Side-chain replacements in a minibinder against molybdate-binding protein

The target was a molybdate-binding protein, of a family that captures molybdate for uptake into the cell. Target sequence: MRARALVAVLLTLTGCSAAQPAAEPSTTGLTGELTVFAAASLQDAFDDLGAEFAEQNPGVTVQPTTYDGSATLATQLTGGASADVFASADTQTMSTVTDAGLAVGPATVFTTNTLEIVVAAGNPLGIDSLADLAALSTSGGKVVLCGVQVPCGSAAHEVLDGLALTPVSEEQNVKAVLTKVQTGDADAGLVYRTDVLSAGGAVDGVPFPEAATAVNEYPIVALEDGAVAQAFVDLVLSDAGQRVLAAAGFSAP

The site comprised a helix ending in a glycine-rich turn, together with neighbouring strands, loops and helices. A 90-residue minibinder faced it with its second and third helices. Starting sequence: SLLDEFEKIKFKDDYDQQQQYFQQILQYQQYQVENGKVDEETQKLFQQLLFAYNEYNQYYYRGNAKEVFYSYQKLMDAFEQYIEYIESKQ

Backbone model:
Amino acid sequence: MRARALVAVLLTLTGCSAAQPAAEPSTTGLTGELTVFAAASLQDAFDDLGAEFAEQNPGVTVQPTTYDGSATLATQLTGGASADVFASADTQTMSTVTDAGLAVGPATVFTTNTLEIVVAAGNPLGIDSLADLAALSTSGGKVVLCGVQVPCGSAAHEVLDGLALTPVSEEQNVKAVLTKVQTGDADAGLVYRTDVLSAGGAVDGVPFPEAATAVNEYPIVALEDGAVAQAFVDLVLSDAGQRVLAAAGFSAP
Amino acid sequence: SLLDEFEKIKFKDDYDQQQQYFQQILQYQQYQVENGKVDEETQKLFQQLLFAYNEYNQYYYRGNAKEVFYSYQKLMDAFEQYIEYIESKQ
């Protein structure tokens, strides 16, 4: 009669330190809707922050952020546009919104930026300075700037003090300037350092020392009482938000 | 008039002229706010116009041809509705 011996094989689990589950994002019970108006230069950073906010706050309907020149956005807001948060590319434009009584609490400067000359990839015209940019504009070249009421245009006016520059057009936001150079509709322009970086090599940037005299300070403000607007402002001001801004090429306030 | 200026840009593929016209609309709306002339319908049509404009502006830079086309049509309809109402009040 055959006896069947059952051999129990003890598998020793060699130390799986349990692979820690990928850190799940913290979520909140916040509900409602978030509408953000932001300067065009913030587009890549605020797209990332909007996605992070939606992940952390699954009960909030996060609308696509509205990007334009800060002057246009401020005029939309004072004209009765509804938004929860406004982020401007300068403090002067923010003051038109706060002076209209639209802000809930103080505006806070959360990042900074500086101008660069933008040219076609490879810099085929050899633009190396503001003087070269001005010379291009008076010798038949197509130079584009932001309009003076737009933060990038106000900064351009400051750095160009004493130079004769004749732009072929003035744009309503910095992304319009970038696009015209990228498509070849313009030969050169002035944008922010971050706009050049956002183009991923489709254009070249030419830094110039005068840019330090006109550093753009970016304020943010809540426009609605409530936890949703404040939570987004807090995200932008947080260490995580500041890392996103730094990765996009913005500088500390 | 705003209607006469709209007829100049209608059916033209000229982004710069469309931007200039939108700025005229914003200035007029701001004037109405300052003078207490914004009724409920004006505010509703203005919000619809802003939504259509901001969507078109985003797709103009990032959208495919279909998105640009549909958002443009929506913008032209929104301009017309706002202008026709504003003109009807005068």
């Amino acid at each position: 009669m055959r006896a069947r011996a059952l051999v129990a094989v003890l598998l020793t689990l060699t130390g799986c330190s349990a692979a820690q589950p990928a850190a799940e994002p913290s979520t909140t019970g916040l509900t409602g809707e978030l509408t953000v108006f932001a300067a065009a230069s913030l587009q890549d950073a605020f797209d990332d922050l909007g996605a992070e906010f939606a992940e952390q706050n699954p009960g909030v309907t996060v609308q696509p952020t509205t990007y334009d020149g800060s002057a246009t956005l401020a005029t939309q807001l004072t004209g009765g546009a509804s938004a929860d948060v406004f982020a401007s590319a300068d403090t002067q434009t923010m003051s038109t919104v706060t002076d209209a009584g639209l802000a809930v609490g103080p505006a806070t400067v959360f990042t900074t930026n500086t101008l660069e000359i933008v040219v076609a990839a490879g810099n085929p015209l050899g633009i190396d300075s503001l003087a070269d940019l001005a010379a291009l504009s008076t010798s038949g070249g197509k130079v584009v700037l932001c309009g003076v009421q737009v933060p990038c245009g106000s900064a351009a006016h400051e750095v160009l003090d004493g130079l004769a520059l004749t732009p072929v057009s003035e744009e309503q936001n910095v992304k319009a300037v970038l696009t015209k150079v990228q498509t070849g509709d313009a030969d050169a322009g002035l944008v922010y350092r971050t706009d050049v970086l956002s183009a991923g090599g489709a254009v070249d940037g030419v830094p110039f020392p005068e840019a330090a005299t006109a550093v753009n300070e970016y304020p943010i403000v809540a426009l609605e009482d409530g936890a949703v607007a404040q939570a987004f402002v807090d995200l932008v001001l947080s260490d995580a938000g500041q890392r996103v801004l730094a990765a996009a090429g913005f500088s500390a306030p | 008039s705003l209607l006469d200026e709209f007829e100049k840009i209608k059916f033209k593929d000229d982004y710069d002229q469309q931007q200039q016209y939108f700025q005229q609309i914003l200035q007029y709306q701001q004037y109405q706010v300052e003078n207490g002339k914004v009724d409920e319908e004006t505010q509703k049509l203005f919000q619809q116009l802003l939504f259509a404009y901001n969507e078109y502006n985003q797709y103009y830079y990032r959208g495919n041809a279909k998105e640009v086309f549909y958002s443009y049509q929506k913008l032209m309809d929104a301009f017309e509705q706002y202008i026709e109402y504003i003109e009807s009040k005068q």

All structures and outcomes below were computed, and none was confirmed by experiment. Each variant was made from the template, meaning the best design at that point. Target residues are labelled as such, and all others belong to the binder.

1. Following Q19W in helix 2, the complex was predicted to be less stable. Q19 had only grazed target Q172. Tryptophan packed against it, but Q23 lost its hydrogen bond to target T72, suggesting that the bulky ring disturbed the fit nearby. The starting design remained the template.

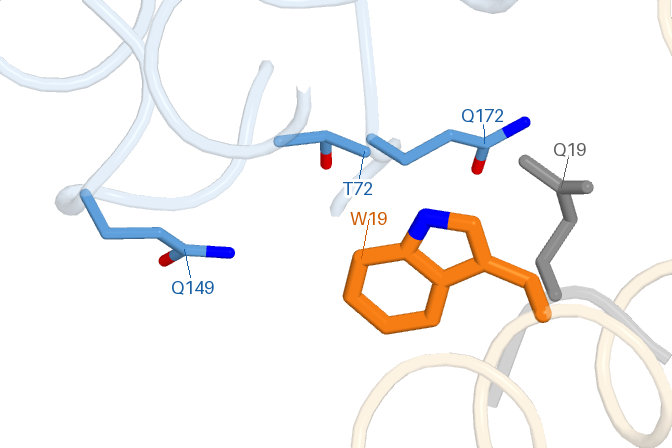
Q19W near target T72, Q149 and Q172, with the old side chain gray, the new one orange and target residues blue. Only one of the repeated predictions is pictured each time, with dashes for its possible hydrogen bonds; the text goes by what most predictions agree on, which may be fewer bonds.

2. With L50F in helix 3, modelled recognition of the target deteriorated sharply. L50 had rested against target Q76 and A81, whereas the variant could not be placed reliably. The space may have been too small for a rigid aromatic ring. Leucine was retained.

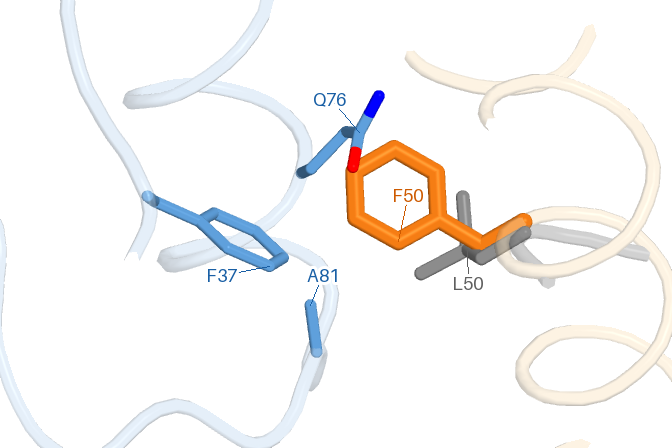
L50F laid onto the template's pose, with target F37, Q76 and A81.

3. For L26I in helix 2, the predicted outcome was a large loss of affinity. L26 had lain against target T75 and Q76, and no dependable binding arrangement emerged with isoleucine. The two side chains are equal in size, so branching nearer the backbone probably spoiled the fit. The template was unchanged.

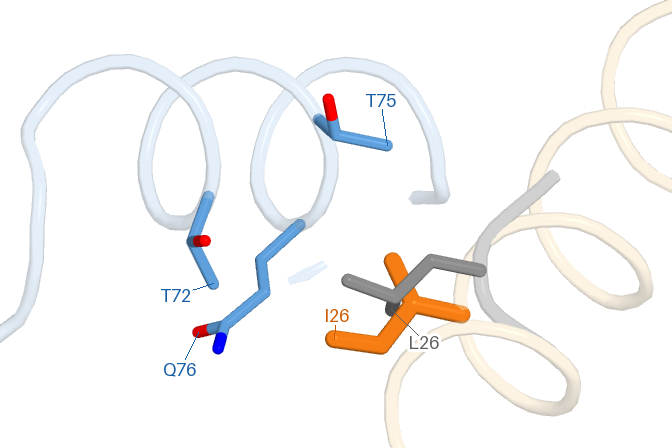
L26I with target T72, T75 and Q76.

4. With the template as the baseline, Q43L in helix 3 greatly lowered predicted affinity. The binder's Q43 had hydrogen-bonded to the backbone of target G80, which a leucine side chain cannot do. A nonpolar group may suit this exposed backbone poorly, although the modelled complex was too uncertain to show it. The replacement was dropped.

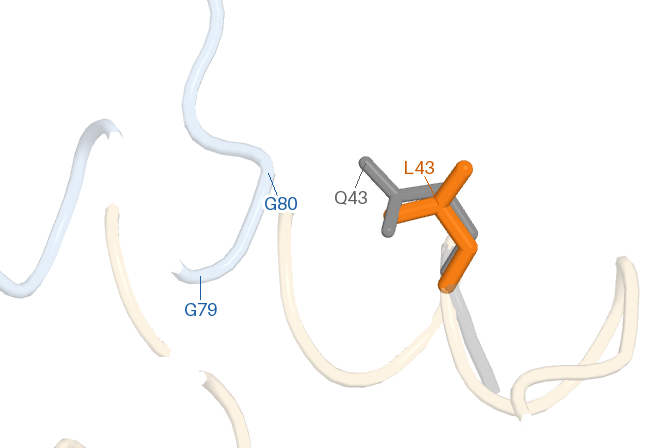
Q43L laid onto the template's pose, with target G79 and G80.

5. V33I, F46L and Y61E together appeared, by prediction, to render the binder far less potent at binding. V33 in helix 2 had touched target G79. In helix 3, F46 had covered target G79 and G80, and Y61 had lain on target K175, A176 and T179. The variant had no trustworthy placement, and no single replacement could be blamed. None was kept.

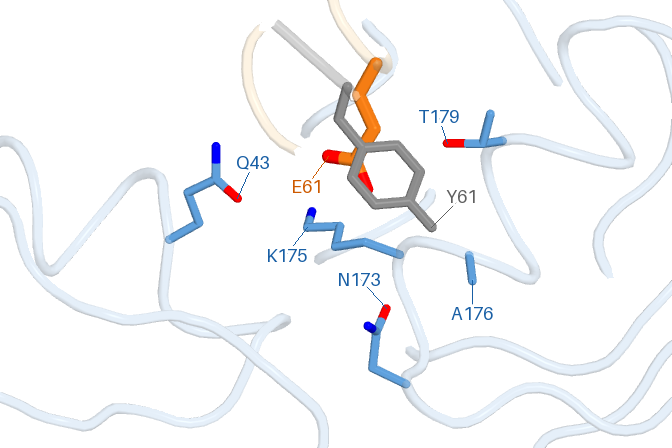
Y61E with target Q43, N173, K175, A176 and T179.

6. Following F46Y, the modelled complex was more stable. The ring still covered target G79 and G80, and the side chain now also hydrogen-bonded to the backbone of target Q76. Glycines leave the main chain accessible, which probably suited a flat ring with a polar tip. This variant became the template.

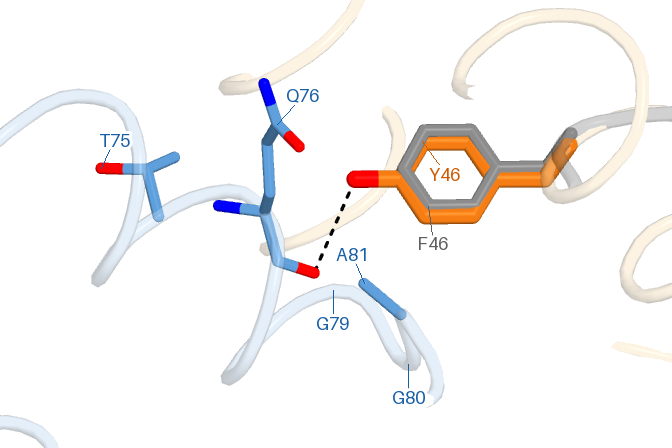
F46Y with target T75, Q76, G79, G80 and A81.

7. With Q43R, Y46F and L50A in helix 3, predicted recognition continued essentially unaltered. Positions 43 and 46 gave up their hydrogen bonds to the target backbone, A50 retained packing only on target Q76, and Q23 lost its bond to target T72. Meanwhile, Q47 switched its hydrogen bond from the backbone of target G80 to that of target S82, and F51 met target F37. These gains may have offset the losses. The template stayed.

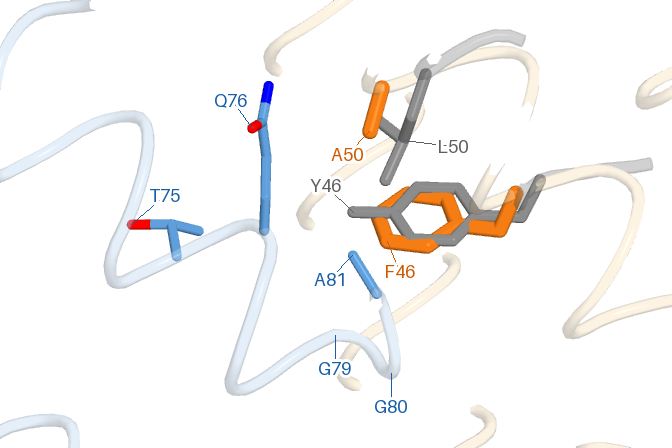
Y46F and L50A with target T75, Q76, G79, G80 and A81.

8. Against the template, Q27E, L50V and Y61I raised predicted affinity. Q27 in helix 2 had brushed target T75, and Y61 had rested on target A176 and T179, but neither successor held a lasting contact. V50 preserved the packing on target Q76 and A81, and Y46 now reached target A81 too. The smaller valine may have let the helix settle, though its contribution was not isolated. All three replacements were carried forward.

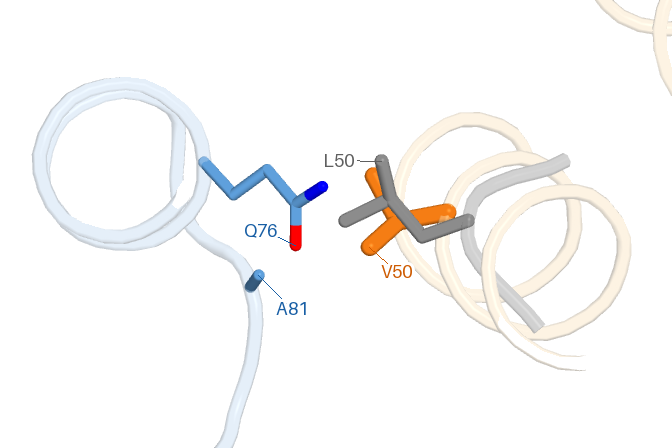
L50V with target Q76 and A81.

9. V50A was predicted to leave the binder about as potent at binding as the template. Alanine only skimmed target Q76 and A81, where valine had packed. Taken with L50F, this suggested that avoiding excess bulk mattered more here than filling the space. Valine stayed.

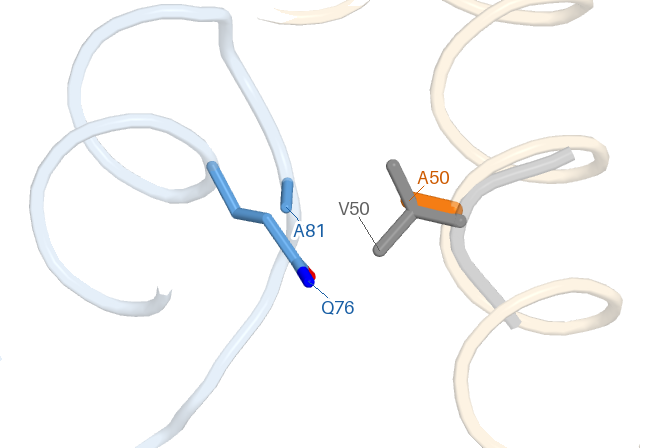
V50A with target Q76 and A81.

10. Following Q30V in helix 2, the computed complex was more stable. Glutamine's hydrogen bond to target T78 gave way to light contact with target T75, T78 and G79. The contacts did not explain the gain, though a compact nonpolar group might sit comfortably near threonine methyl groups. V30 entered the template.

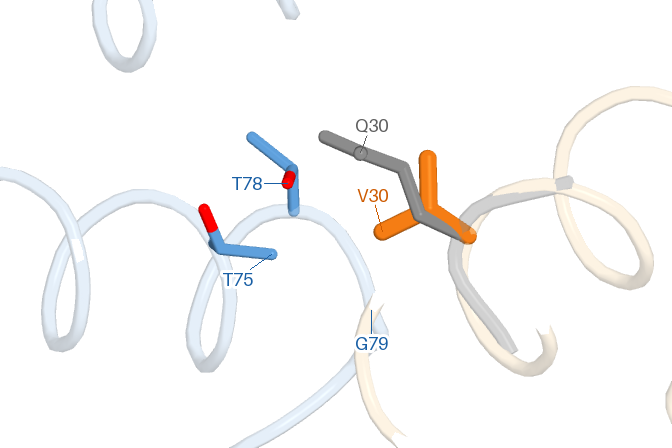
Q30V with target T75, T78 and G79.

11. Once Q19G was made, predicted recognition improved. Q19 had packed against target Q172 in this template, and glycine scarcely reached it. However, Y15 gained a hydrogen bond to target N173 and contact with target A176, while F22 settled against target T72. Removing the side chain plausibly let helix 2 seat more closely, consistent with the opposite effect of tryptophan. G19 was carried forward.

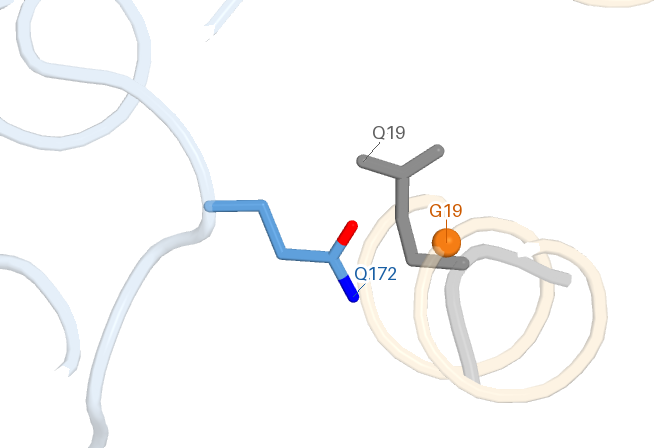
Q19G with target Q172.

12. For D16W in helix 2 with N54L and I61V in helix 3, the predicted outcome was a large loss of affinity. D16 had formed a salt bridge with target K180, despite the like charge of target E171 nearby. W16 instead lay against target E170 and bonded to its backbone. N54 had touched target T66 and hydrogen-bonded to target Q76, whereas L54 packed among target F37, T66, D68, L73 and Q76 without that bond. V61 kept contact with target K175, adding target A176 and a backbone hydrogen bond to target T179. Among other shifts, Q58 moved from target Y67 to T65, and Y60 left target T179. The new contacts apparently could not make up for the lost polar pairings, but the individual effects were unresolved. The variant was discarded.

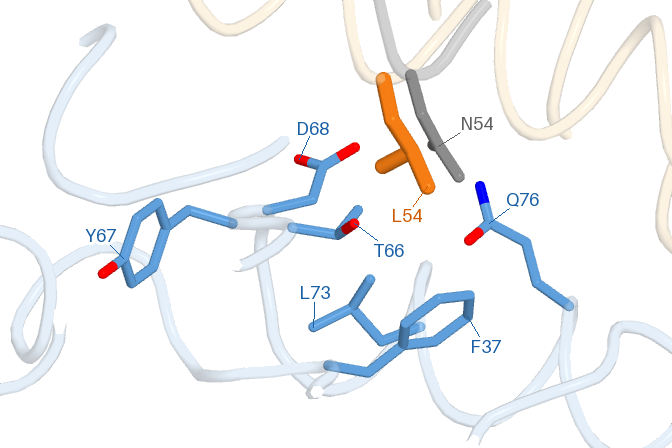
N54L with target F37, T66, Y67, D68, L73 and Q76.

13. R62K in helix 3 kept predicted affinity near the template's baseline. Arginine had packed against target Q43 and formed a salt bridge with target D47, while lysine merely grazed target Q43. Q23 gained packing and a hydrogen bond with target Q172, so either this compensated or the salt bridge contributed little. Arginine was retained.

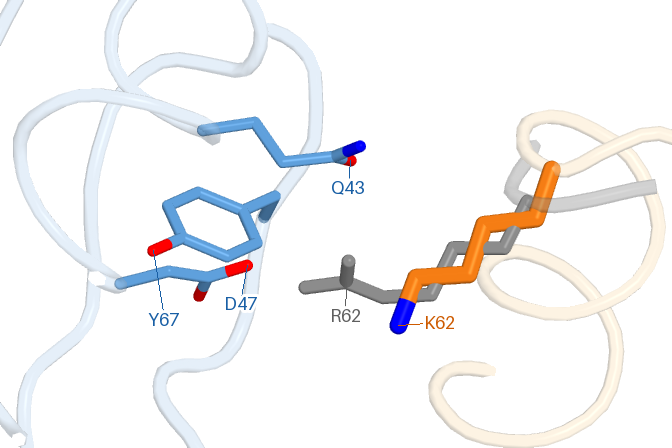
R62K with target Q43, D47 and Y67.

14. Q29N, V33K and Q43K were expected to render the binder less potent at binding. In helix 2, N29 kept the hydrogen bond to the backbone of target G79 but lost the packing there. K33 still touched target G79 and added a bond to the backbone of target T78. K43 lost hold of target G80, V30 left target T78, and Y46 lost both its bond to target Q76 and its packing on target G80. Together, the replacements seemed to loosen the fit around the turn, and none was kept.

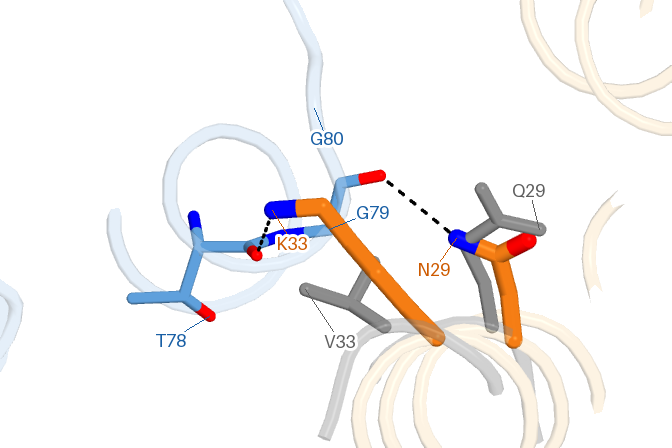
V33K and Q29N with target T78, G79 and G80.

15. Following V33L, the modelled complex was about equally stable. Both side chains rested on target G79, and the extra carbon found no new partner, suggesting some tolerance of size here. The template kept valine.

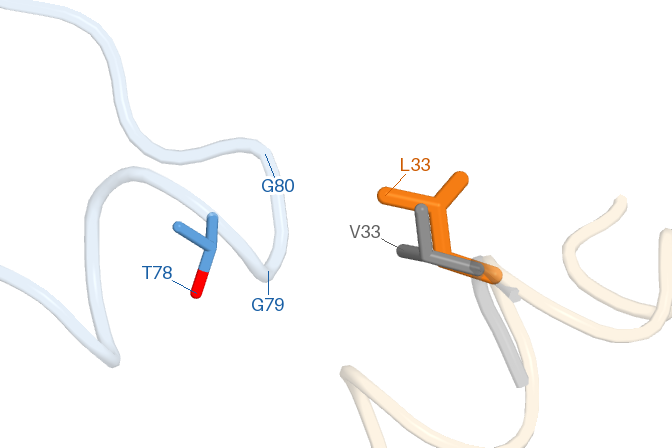
V33L with target T78, G79 and G80.

16. With N57Y in helix 3, predicted recognition deteriorated. Asparagine's hydrogen bond to the backbone of target Y67 was exchanged for packing on target D68 and a bond to target N173. Y15 lost its contacts with target N173 and A176, and F22 left target T72. The new tyrosine probably competed with Y15 for the same partner. N57 was retained.

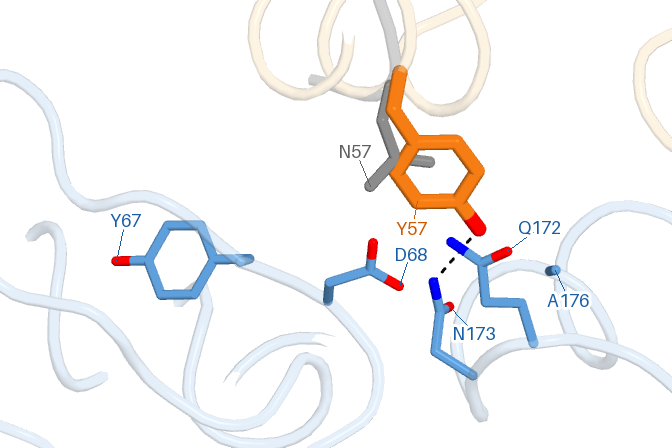
N57Y with target Y67, D68, Q172, N173 and A176.

The best design was variant 11, which carried Q19G, Q27E, Q30V, F46Y, L50V and Y61I and was predicted to bind far better than the start. Final sequence: SLLDEFEKIKFKDDYDQQGQYFQQILEYQVYQVENGKVDEETQKLYQQLVFAYNEYNQYYIRGNAKEVFYSYQKLMDAFEQYIEYIESKQ

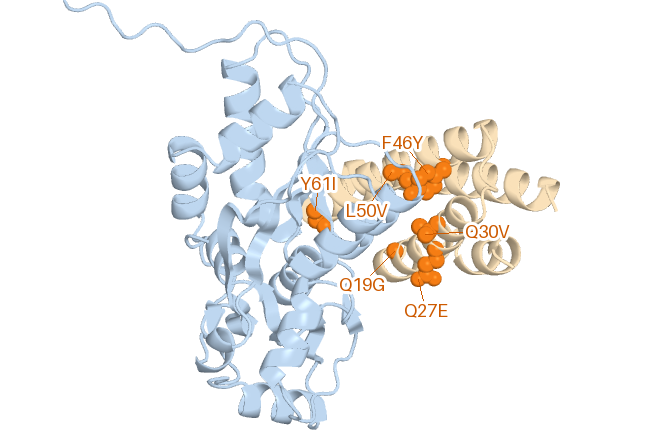
The final complex, with the target pale blue, the binder pale orange and side chains that differ from the start as orange spheres.

The predictions favored a binder fitted closely around the target's helix and turn from T72 to A81. F22 and L26 supplied hydrophobic packing, and leucine's shape appeared important. Position 46 did best with tyrosine, which covered the target's glycines and bonded to its backbone. Binder Q29 and Q43 offered polar amides to the same turn, while valine suited position 30 and either valine or leucine served at 33. Small side chains were favored at 19 (glycine) and fitted well at 50 (valine or alanine).

Beyond that patch, the favored design kept polar pairings of Y15 with target N173, D16 with target K180, N54 with target Q76, and N57 and Q58 with the backbone of target Y67. Position 62 accepted arginine or lysine. The predictions argued against large aromatics at 19, 50 and 57, isoleucine at 26 and leucine at 43, and more generally against adding a local contact at the expense of its neighbours' fit.